Client: The target is a GIY-YIG domain-containing protein from Blastococcus sp. DSM 46786, with this sequence: MRCVEVVGIDARLTFEVRHRISWNPRFRRYELSPELVAGPGVYRIVLWPNVFYVGEGKDLAARIRGHLRRKGSRTSPVRLALDRARAAGGDERDLGQVEVVSMTATADQLQPTADYELLEFVPVTRALLPDNVYTRLTIEGLALAVSVEMWPSGRCLNRLTRDGEGMRYLK

The starting minibinder is: MREEAYFRLEILERFAERFGFEDGDDFRAVVREAREAIRNSGNEEENRAILRRVIRALIRFAARRRRRR

The predicted pose of the binder on its target:
Amino acid sequence: MRCVEVVGIDARLTFEVRHRISWNPRFRRYELSPELVAGPGVYRIVLWPNVFYVGEGKDLAARIRGHLRRKGSRTSPVRLALDRARAAGGDERDLGQVEVVSMTATADQLQPTADYELLEFVPVTRALLPDNVYTRLTIEGLALAVSVEMWPSGRCLNRLTRDGEGMRYLK
Amino acid sequence: MREEAYFRLEILERFAERFGFEDGDDFRAVVREAREAIRNSGNEEENRAILRRVIRALIRFAARRRRRR
């Protein structure tokens, strides 16, 4: 679990492991265990030992399942990395994990005093709910920045613009 | 709504400060320009695009800092 505090705003970013990714050889597909619950949010997919992808959506289950399927020329880099991991001898029972990313923030708010002649700052903590698109974009961006900054050997699958350091950045 | 976008920009700016950007003045300029652009914005799609640009800049600064370590 990672927390990053902000001066004047205390914000906490949490990566919670929710699912393991495995290969089902009978049906020739990747599977998640336990099953995803639908809903909006931000996720990070980690493929062992050091590959990651961060995304967001209104329907997490649909977005994550989409990463696991082949779609011709539209096949997710996550699916391609999973295929490579299997070909390289990765453990088909544990190829990686899916994490749900969430955030809380505490900010000082001006509120009237009991006599309403003065204002005072009162700290207010709120969860940043993932049904808000600004919230999903913010959490996704921070999850990417944190993953890039704090995982020196990590290999990011997001389309980040590369400037010679082995990673592509989104434009 | 501008207030939602401004709140998120404030969070992003504070995270950048936490990352210890010695050249943080450049990112503060990005955020200042974004606030001005949102103030002049006419719609939610434009606000989201502005926020994405700031996020992209934050990721670039994080990647540069990682490489310098």
């Amino acid at each position: 679990m990672r927390c990053v505090e902000v001066v004047g705003i205390d914000a906490r970013l949490t990566f919670e492991v929710r699912h393991r990714i495995s290969w089902n050889p009978r049906f020739r597909r990747y599977e998640l265990s336990p099953e995803l619950v639908a809903g909006p949010g931000v996720y990070r997919i980690v493929l062992w030992p050091n590959v990651f992808y961060v995304g967001e959506g209104k329907d997490l289950a649909a977005r994550i399942r989409g990463h696991l399927r082949r779609k011709g020329s539209r096949t997710s880099p996550v699916r391609l990395a999973l295929d490579r991991a299997r070909a390289a001898g990765g453990d088909e029972r544990d190829l990686g994990q899916v994490e749900v990313v969430s955030m809380t923030a505490t900010a000082d708010q001006l509120q009237p005093t009991a006599d309403y002649e003065l204002l005072e700052f009162v700290p207010v903590t709120r969860a940043l709910l993932p049904d808000n698109v600004y919230t999903r974009l913010t959490i996704e961006g921070l999850a990417l920045a944190v993953s890039v900054e704090m995982w020196p050997s990590g290999r990011c699958l997001n389309r980040l613009t590369r400037d010679g350091e082995g990673m592509r950045y989104l434009k | 709504m501008r207030e939602e976008a401004y709140f998120r920009l404030e969070i992003l700016e504070r995270f950048a400060e936490r990352f210890g950007f010695e050249d943080g003045d450049d990112f503060r300029a990005v955020v200042r320009e974004a606030r001005e652009a949102i103030r002049n914005s006419g719609n939610e799609e434009e606000n989201r695009a502005i926020l994405r640009r700031v996020i992209r800049a934050l990721i670039r600064f994080a990647a540069r800092r990682r490489r310098r370590r």

Consultant: Every structure and outcome here is a model's prediction, untested by experiment.

Client: Binder Leu58, in helix 3, rests against target Ala145. Is the L58W variant a gain, a loss or neutral for binding?

Consultant: A large predicted loss, with no reliable bound arrangement. Ala145 lies on a target helix, and tryptophan's double ring is probably too bulky to let the helices sit close. The starting design remains the incumbent.

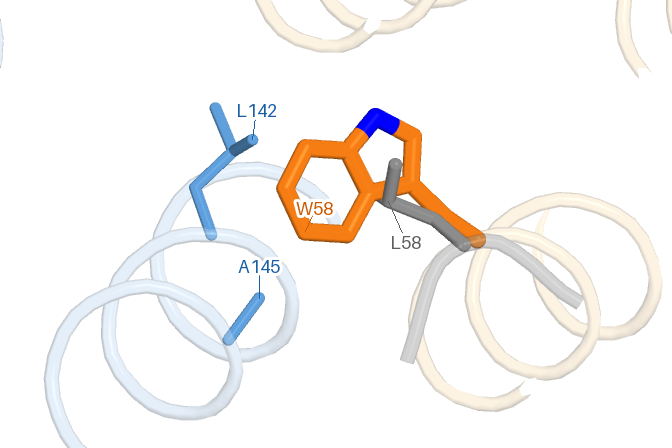
L58W beside target Leu142 and Ala145, with the old side chain gray, the new one orange and target residues blue. These views use one predicted model apiece and draw its polar contacts as dashes; the text follows the consensus of the predictions, so the two can differ.

Client: Binder Phe15, in helix 1, contacts target Ala11 and Leu142, while Arg52, in helix 3, contacts target Leu137. F15I with R52I: keep or toss?

Consultant: Toss; predicted binding is much worse, and the binder has no convincing placement. Isoleucine is shorter than either original and may miss their partners, but the two effects cannot be separated.

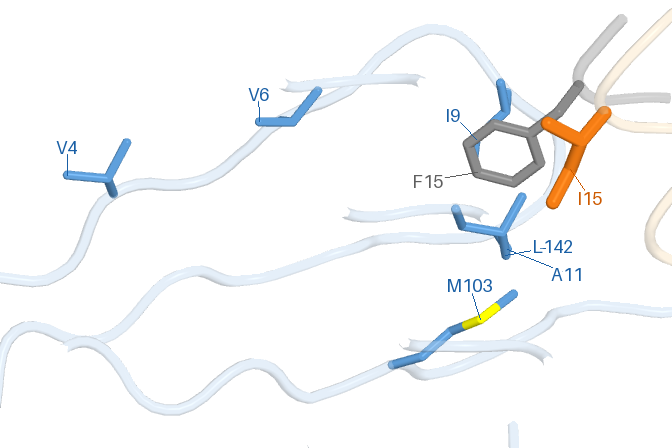
F15I, with target residues including Ala11, Met103 and Leu142.

Client: Binder Ala5, in helix 1, touches target Tyr134, and Ala63, in helix 3, touches target Tyr169. Say we engineer in A5F and A63V. Gain, loss or no real change?

Consultant: A predicted gain, giving a new incumbent. Phe5 lies against Tyr134, and Val63 grazes target Val148 and Leu160. Binder Glu4 loses its contacts with target Asn132 and Tyr134, while binder Arg8 no longer sits near the like charge of target Arg126. Added nonpolar surface may help, though neither change can claim the credit alone.

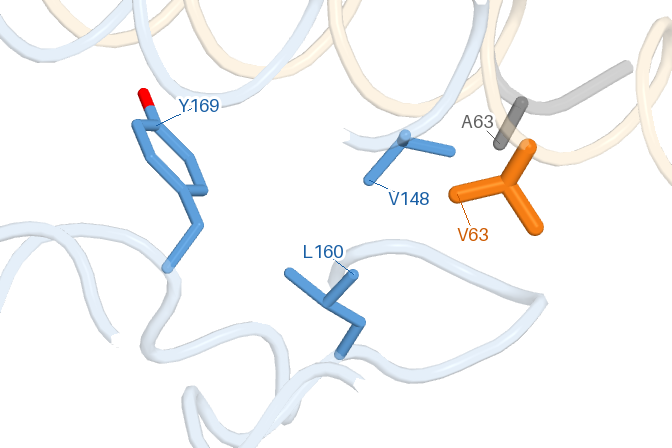
A63V, with target Val148, Leu160 and Tyr169.

Client: Binder Arg8, in helix 1, and Leu51, in helix 3, both lean on target Tyr134, and Arg8 hydrogen-bonds to target Thr135. Would R8M with L51E disrupt binding?

Consultant: Yes, severely, by prediction. Met8 contacts target Leu128 and Thr138. Glu51 touches target Tyr134 and Leu137 and hydrogen-bonds to Thr138's side chain and backbone. Those bonds may not repay stripping water from a charge in this greasy patch, although Met8 could also contribute.

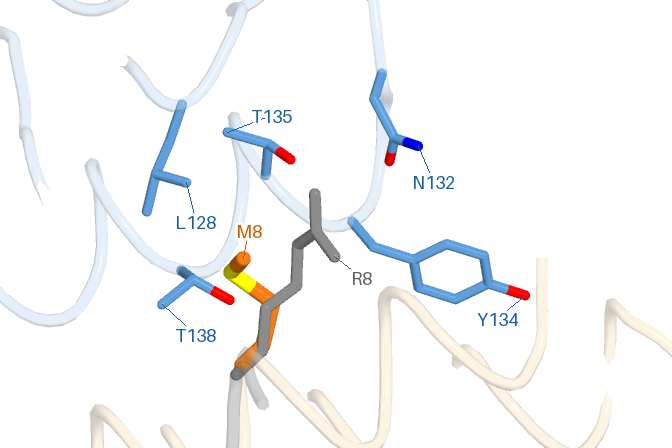
R8M, with target residues including Leu128, Tyr134, Thr135 and Thr138.

Client: In the incumbent, binder Arg52 lies against target Leu137 and Leu170. How would you describe the impact of R52M?

Consultant: Strongly negative, most likely. No dependable complex emerges. Methionine looks well suited to those leucines, so nonpolar contact alone does not explain the result. Arginine's reach or polar tip may matter.

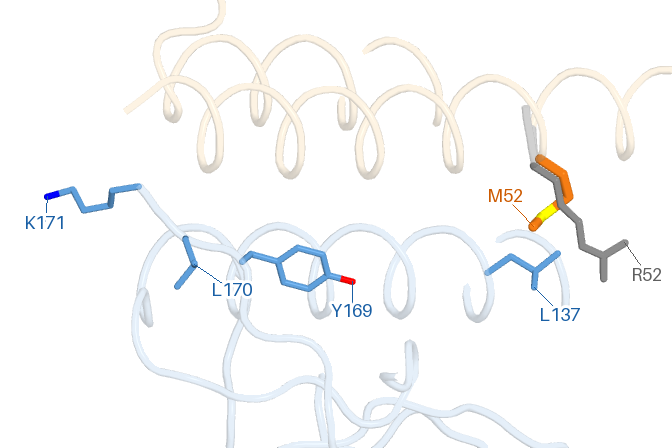
R52M, with target Leu137, Tyr169, Leu170 and Lys171.

Client: Binder Arg18, in helix 1, forms a salt bridge with target Asp10. Is R18N enhancing, neutral or detrimental to affinity?

Consultant: Neutral, as modelled, so the incumbent stays. Asn18 makes no lasting contact, while binder Arg66 picks up packing against target Pro152. The salt bridge seems dispensable, perhaps because water competes well for exposed charges.

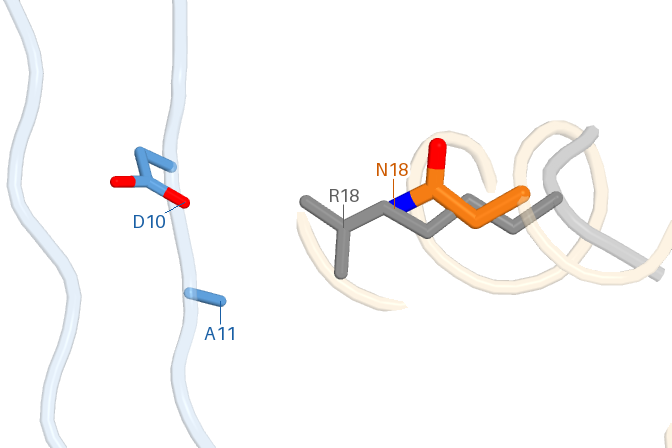
R18N, with target Asp10 and Ala11.

Client: Binder Glu10, in helix 1, sits against Ile9 on a target strand. What label does E10I get: gain, loss or neutral?

Consultant: Loss, and a large one in the prediction, with the binder's position left uncertain. Pairing two isoleucines sounds attractive, and the contacts don't reveal why it fares so badly.

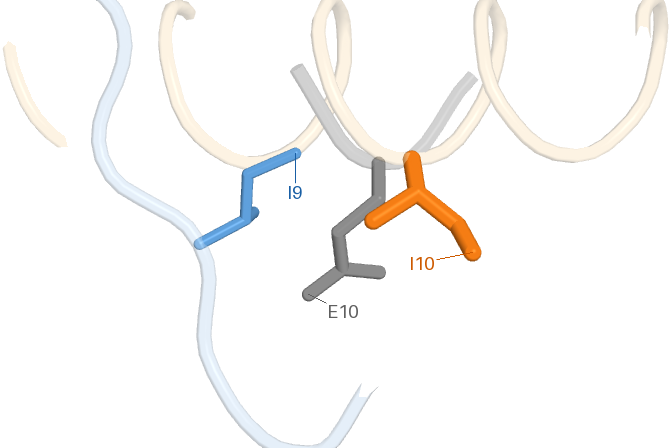
E10I, with target Ile9.

Client: Binder Arg52 contacts target Leu137 and Leu170, and Arg56, a helical turn along, contacts target Met167 and Tyr169. R52Y with R56K: keep or toss?

Consultant: Toss; computed binding falls sharply. Neither new residue holds on to the target. Binder Phe15 gains target Met103, but binder Phe7 loses target Leu128. Lysine preserves the charge at 56, so that charge alone appears insufficient, though Tyr52 might account for the whole loss.

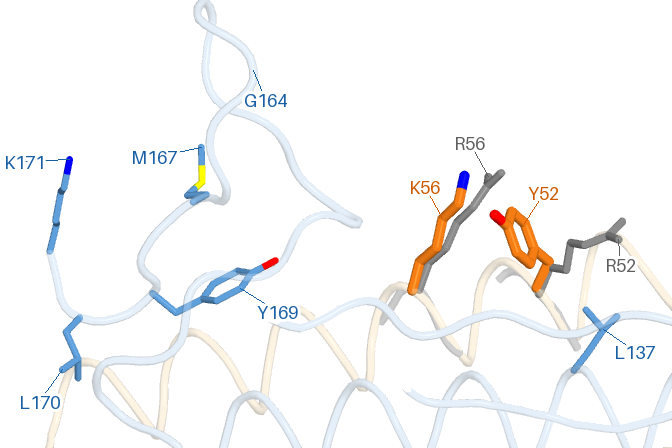
R52Y and R56K, with target residues including Leu137, Met167, Tyr169 and Leu170.

Client: Binder Arg48, in helix 3, lies across target Tyr134 and Leu137. Suppose we introduce R48F. Does binding change?

Consultant: It is predicted to improve, and this variant becomes the incumbent. Phe48 keeps both partners, although binder Arg52 loosens its contact with Leu137. An aromatic ring probably covers this hydrophobic patch better, without bringing a charge along.

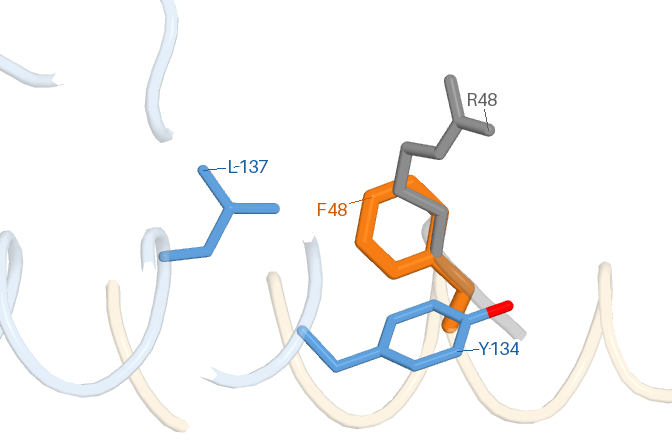
R48F, with target Tyr134 and Leu137.

Client: Binder Arg52 now only brushes target Leu137, Tyr169 and Lys171. Would R52Q disrupt binding?

Consultant: Yes, the model predicts a major disruption. Gln52 has no persistent partner. Binder Ile55 trades target Leu137 for Gly141, and binder Glu10 and Ala62 lose target Ile9 and Ala145, respectively. Such scattered effects suggest that Arg52 helps seat the whole binder, though its own light contacts don't show how.

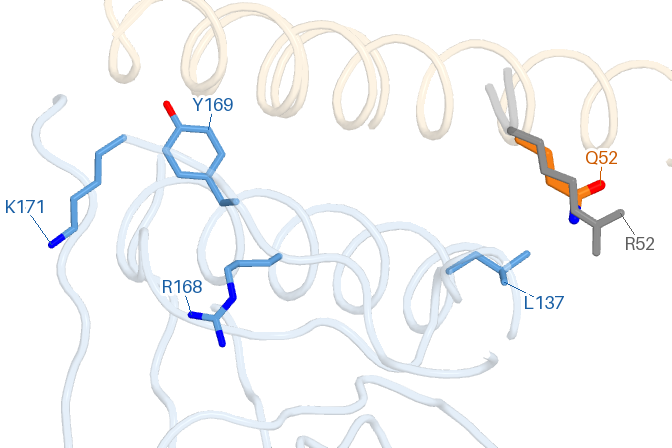
R52Q, with target Leu137, Arg168, Tyr169 and Lys171.

Client: Binder Arg56 currently rests on target Tyr169 and Leu170. What impact do you expect from R56D?

Consultant: A very negative one, most likely, with no well-defined binding mode. Aspartate reverses the charge, favors helices less and is probably too short to reach those residues. Any of these could contribute.

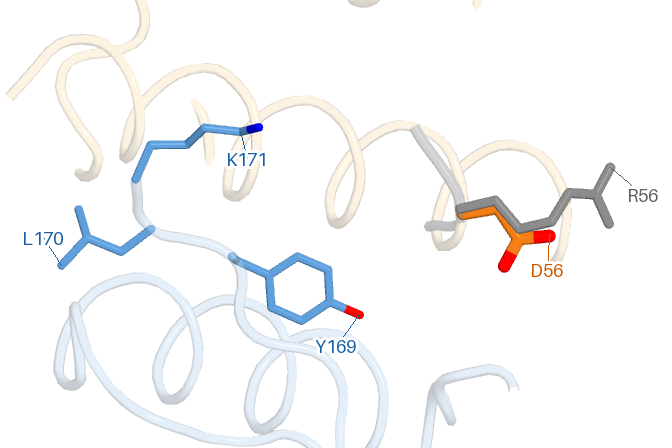
R56D, with target Tyr169, Leu170 and Lys171.

Client: Binder Glu10 touches target Ile9, and its neighbor Ile11 touches target Ile9 and Met103. Classify E10M with I11A: enhancing, neutral or detrimental?

Consultant: Highly detrimental to predicted affinity, and the complex becomes uncertain. Alanine may leave a gap against the target's strands. However, E10I already fared badly alone, so losing the glutamate could be enough.

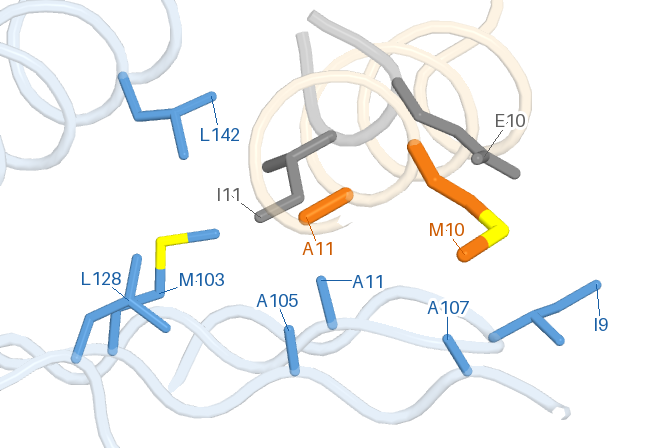
E10M and I11A, with target residues including Ile9, Ala11 and Met103.

Client: Take binder Ile11, on target Ile9 and Met103, and Arg52, with its glancing contacts to target Leu137, Tyr169 and Lys171. Is I11V with R52G a gain, a loss or neutral?

Consultant: A heavy predicted loss, without a trustworthy placement. Valine trims only a methyl group, whereas glycine removes a whole side chain and tends to destabilize helices. Given the other results at 52, I suspect R52G, but I11V is not tested alone.

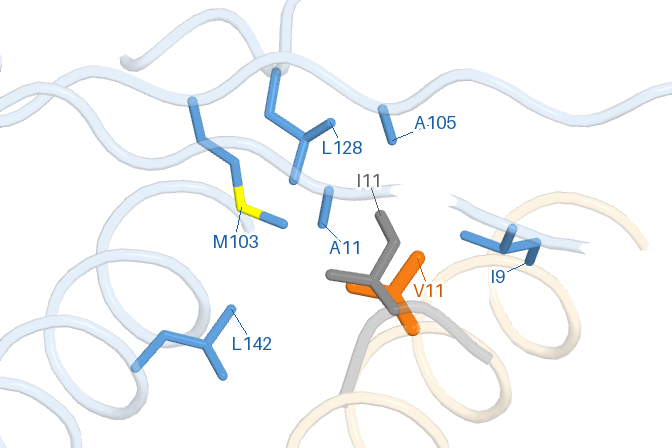
I11V, with target residues including Ile9, Met103 and Leu128.

Client: Binder Phe7, in helix 1, contacts target Ile9, Ala105, Arg126 and Leu128. Arg66, in the binder's tail, touches target Val148 and hydrogen-bonds to the backbone of Pro152 and Gly154. F7L with R66I: keep or toss?

Consultant: Toss; binding is expected to be far weaker. Leu7 only skims Ile9 and Arg126. Ile66 meets target Val148, Glu149 and Pro152, but its side chain cannot hydrogen-bond. Elsewhere, binder Glu4 swaps a salt bridge with Arg126 for a hydrogen bond to target Asn132. Both changes give up plausible anchors, so either could be responsible.

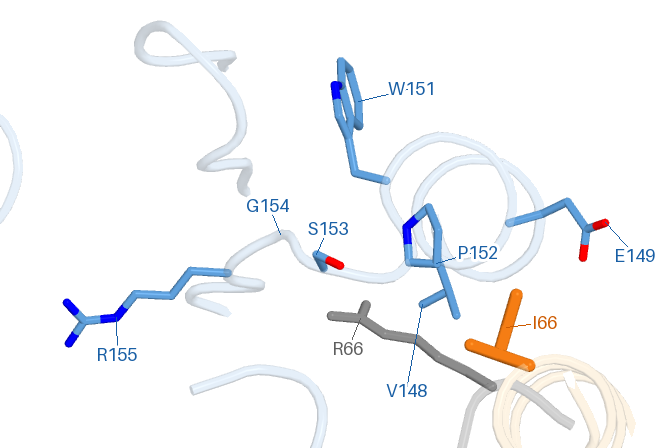
R66I, with target residues including Val148, Glu149, Pro152 and Gly154.

Client: Back to binder Leu58, against target Ala145. Say we put in L58G. Gain, loss or no real change?

Consultant: A steep computed loss, with no credible docking. Glycine removes the packing and probably loosens helix 3. Together with L58W, this suggests that the position needs a side chain of about leucine's size.

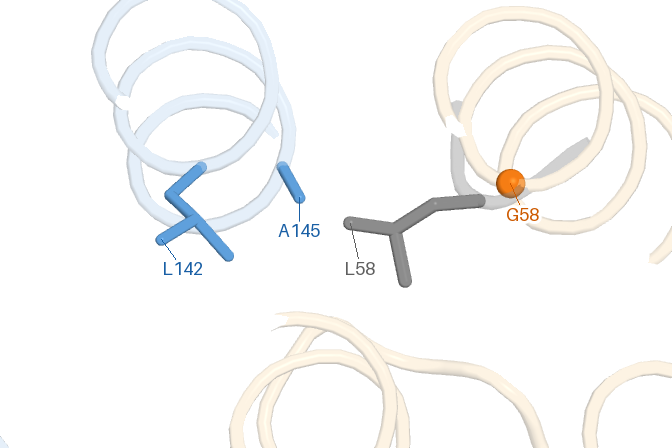
L58G, with target Leu142 and Ala145.

Client: In this incumbent, binder Arg8 touches target Tyr134, hydrogen-bonds to Thr135 and sits near the positive charge of Arg126. Would R8L disrupt binding?

Consultant: No, it greatly enhances predicted binding and is carried forward. Leu8 nestles against target Tyr134, Thr135 and Thr138. Binder Ile55 also gains Thr138, while binder Arg14 loses target Ile9. Snug packing and relief from charge repulsion probably outweigh the lost hydrogen bond. R8M removed that charge too, but its pairing with L51E prevents a fair comparison.

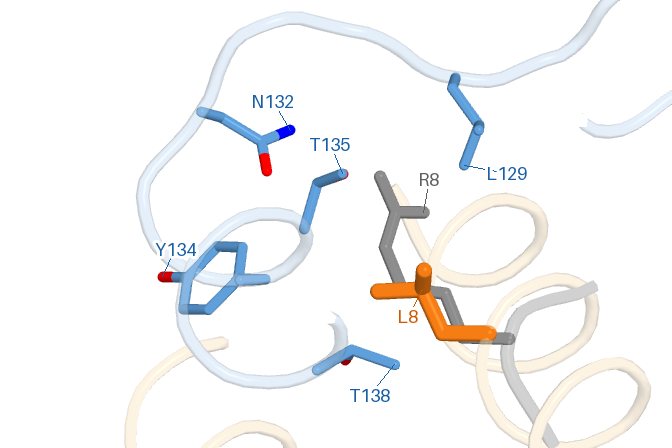
R8L, with target residues including Tyr134, Thr135 and Thr138.

Client: Which design is best overall?

Consultant: The one combining A5F, R8L, R48F and A63V. It has a confidently modelled interface and is predicted to bind far better than the starting design.

Its sequence is: MREEFYFLLEILERFAERFGFEDGDDFRAVVREAREAIRNSGNEEENFAILRRVIRALIRFAVRRRRRR

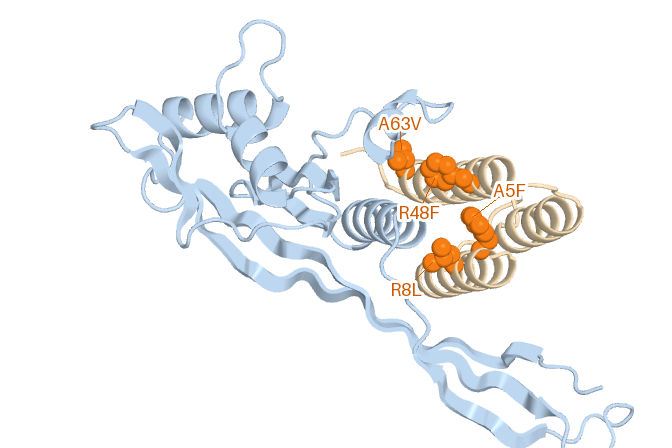
The final complex, with the target pale blue, the binder pale orange and the side chains that differ from the start as orange spheres.

Client: What does this target want from a binder?

Consultant: The predictions favor nonpolar side chains from binder helices 1 and 3 along the target's helical surface from Tyr134 to Met150. Binder Phe5, Leu8, Phe48 and Leu51 gather around Tyr134, with leucine at 8 and phenylalanine at 48 each outperforming arginine. Binder Leu12, Ile55, Ile59 and Phe19 continue that cover, and medium-sized Leu58 suits target Ala145. On the target's strands, binder Phe7, Ile11 and Phe15 supply hydrophobic bulk, though their replacements are only tested in pairs.

The predictions also favor keeping certain charged binder residues: Glu10, Arg52 and Arg56, and less certainly Arg66, which bonds to the target's loop backbone. Binder Arg65 pairs with target Glu149 but is never varied, and Arg18 appears replaceable.

They argue against a much larger or smaller residue at 58, a positive charge near target Arg126 and, tentatively, an acid at 51. Adding hydrophobicity is no general recipe: it is predicted to pay around Tyr134 and to cost heavily at binder positions 10 and 52.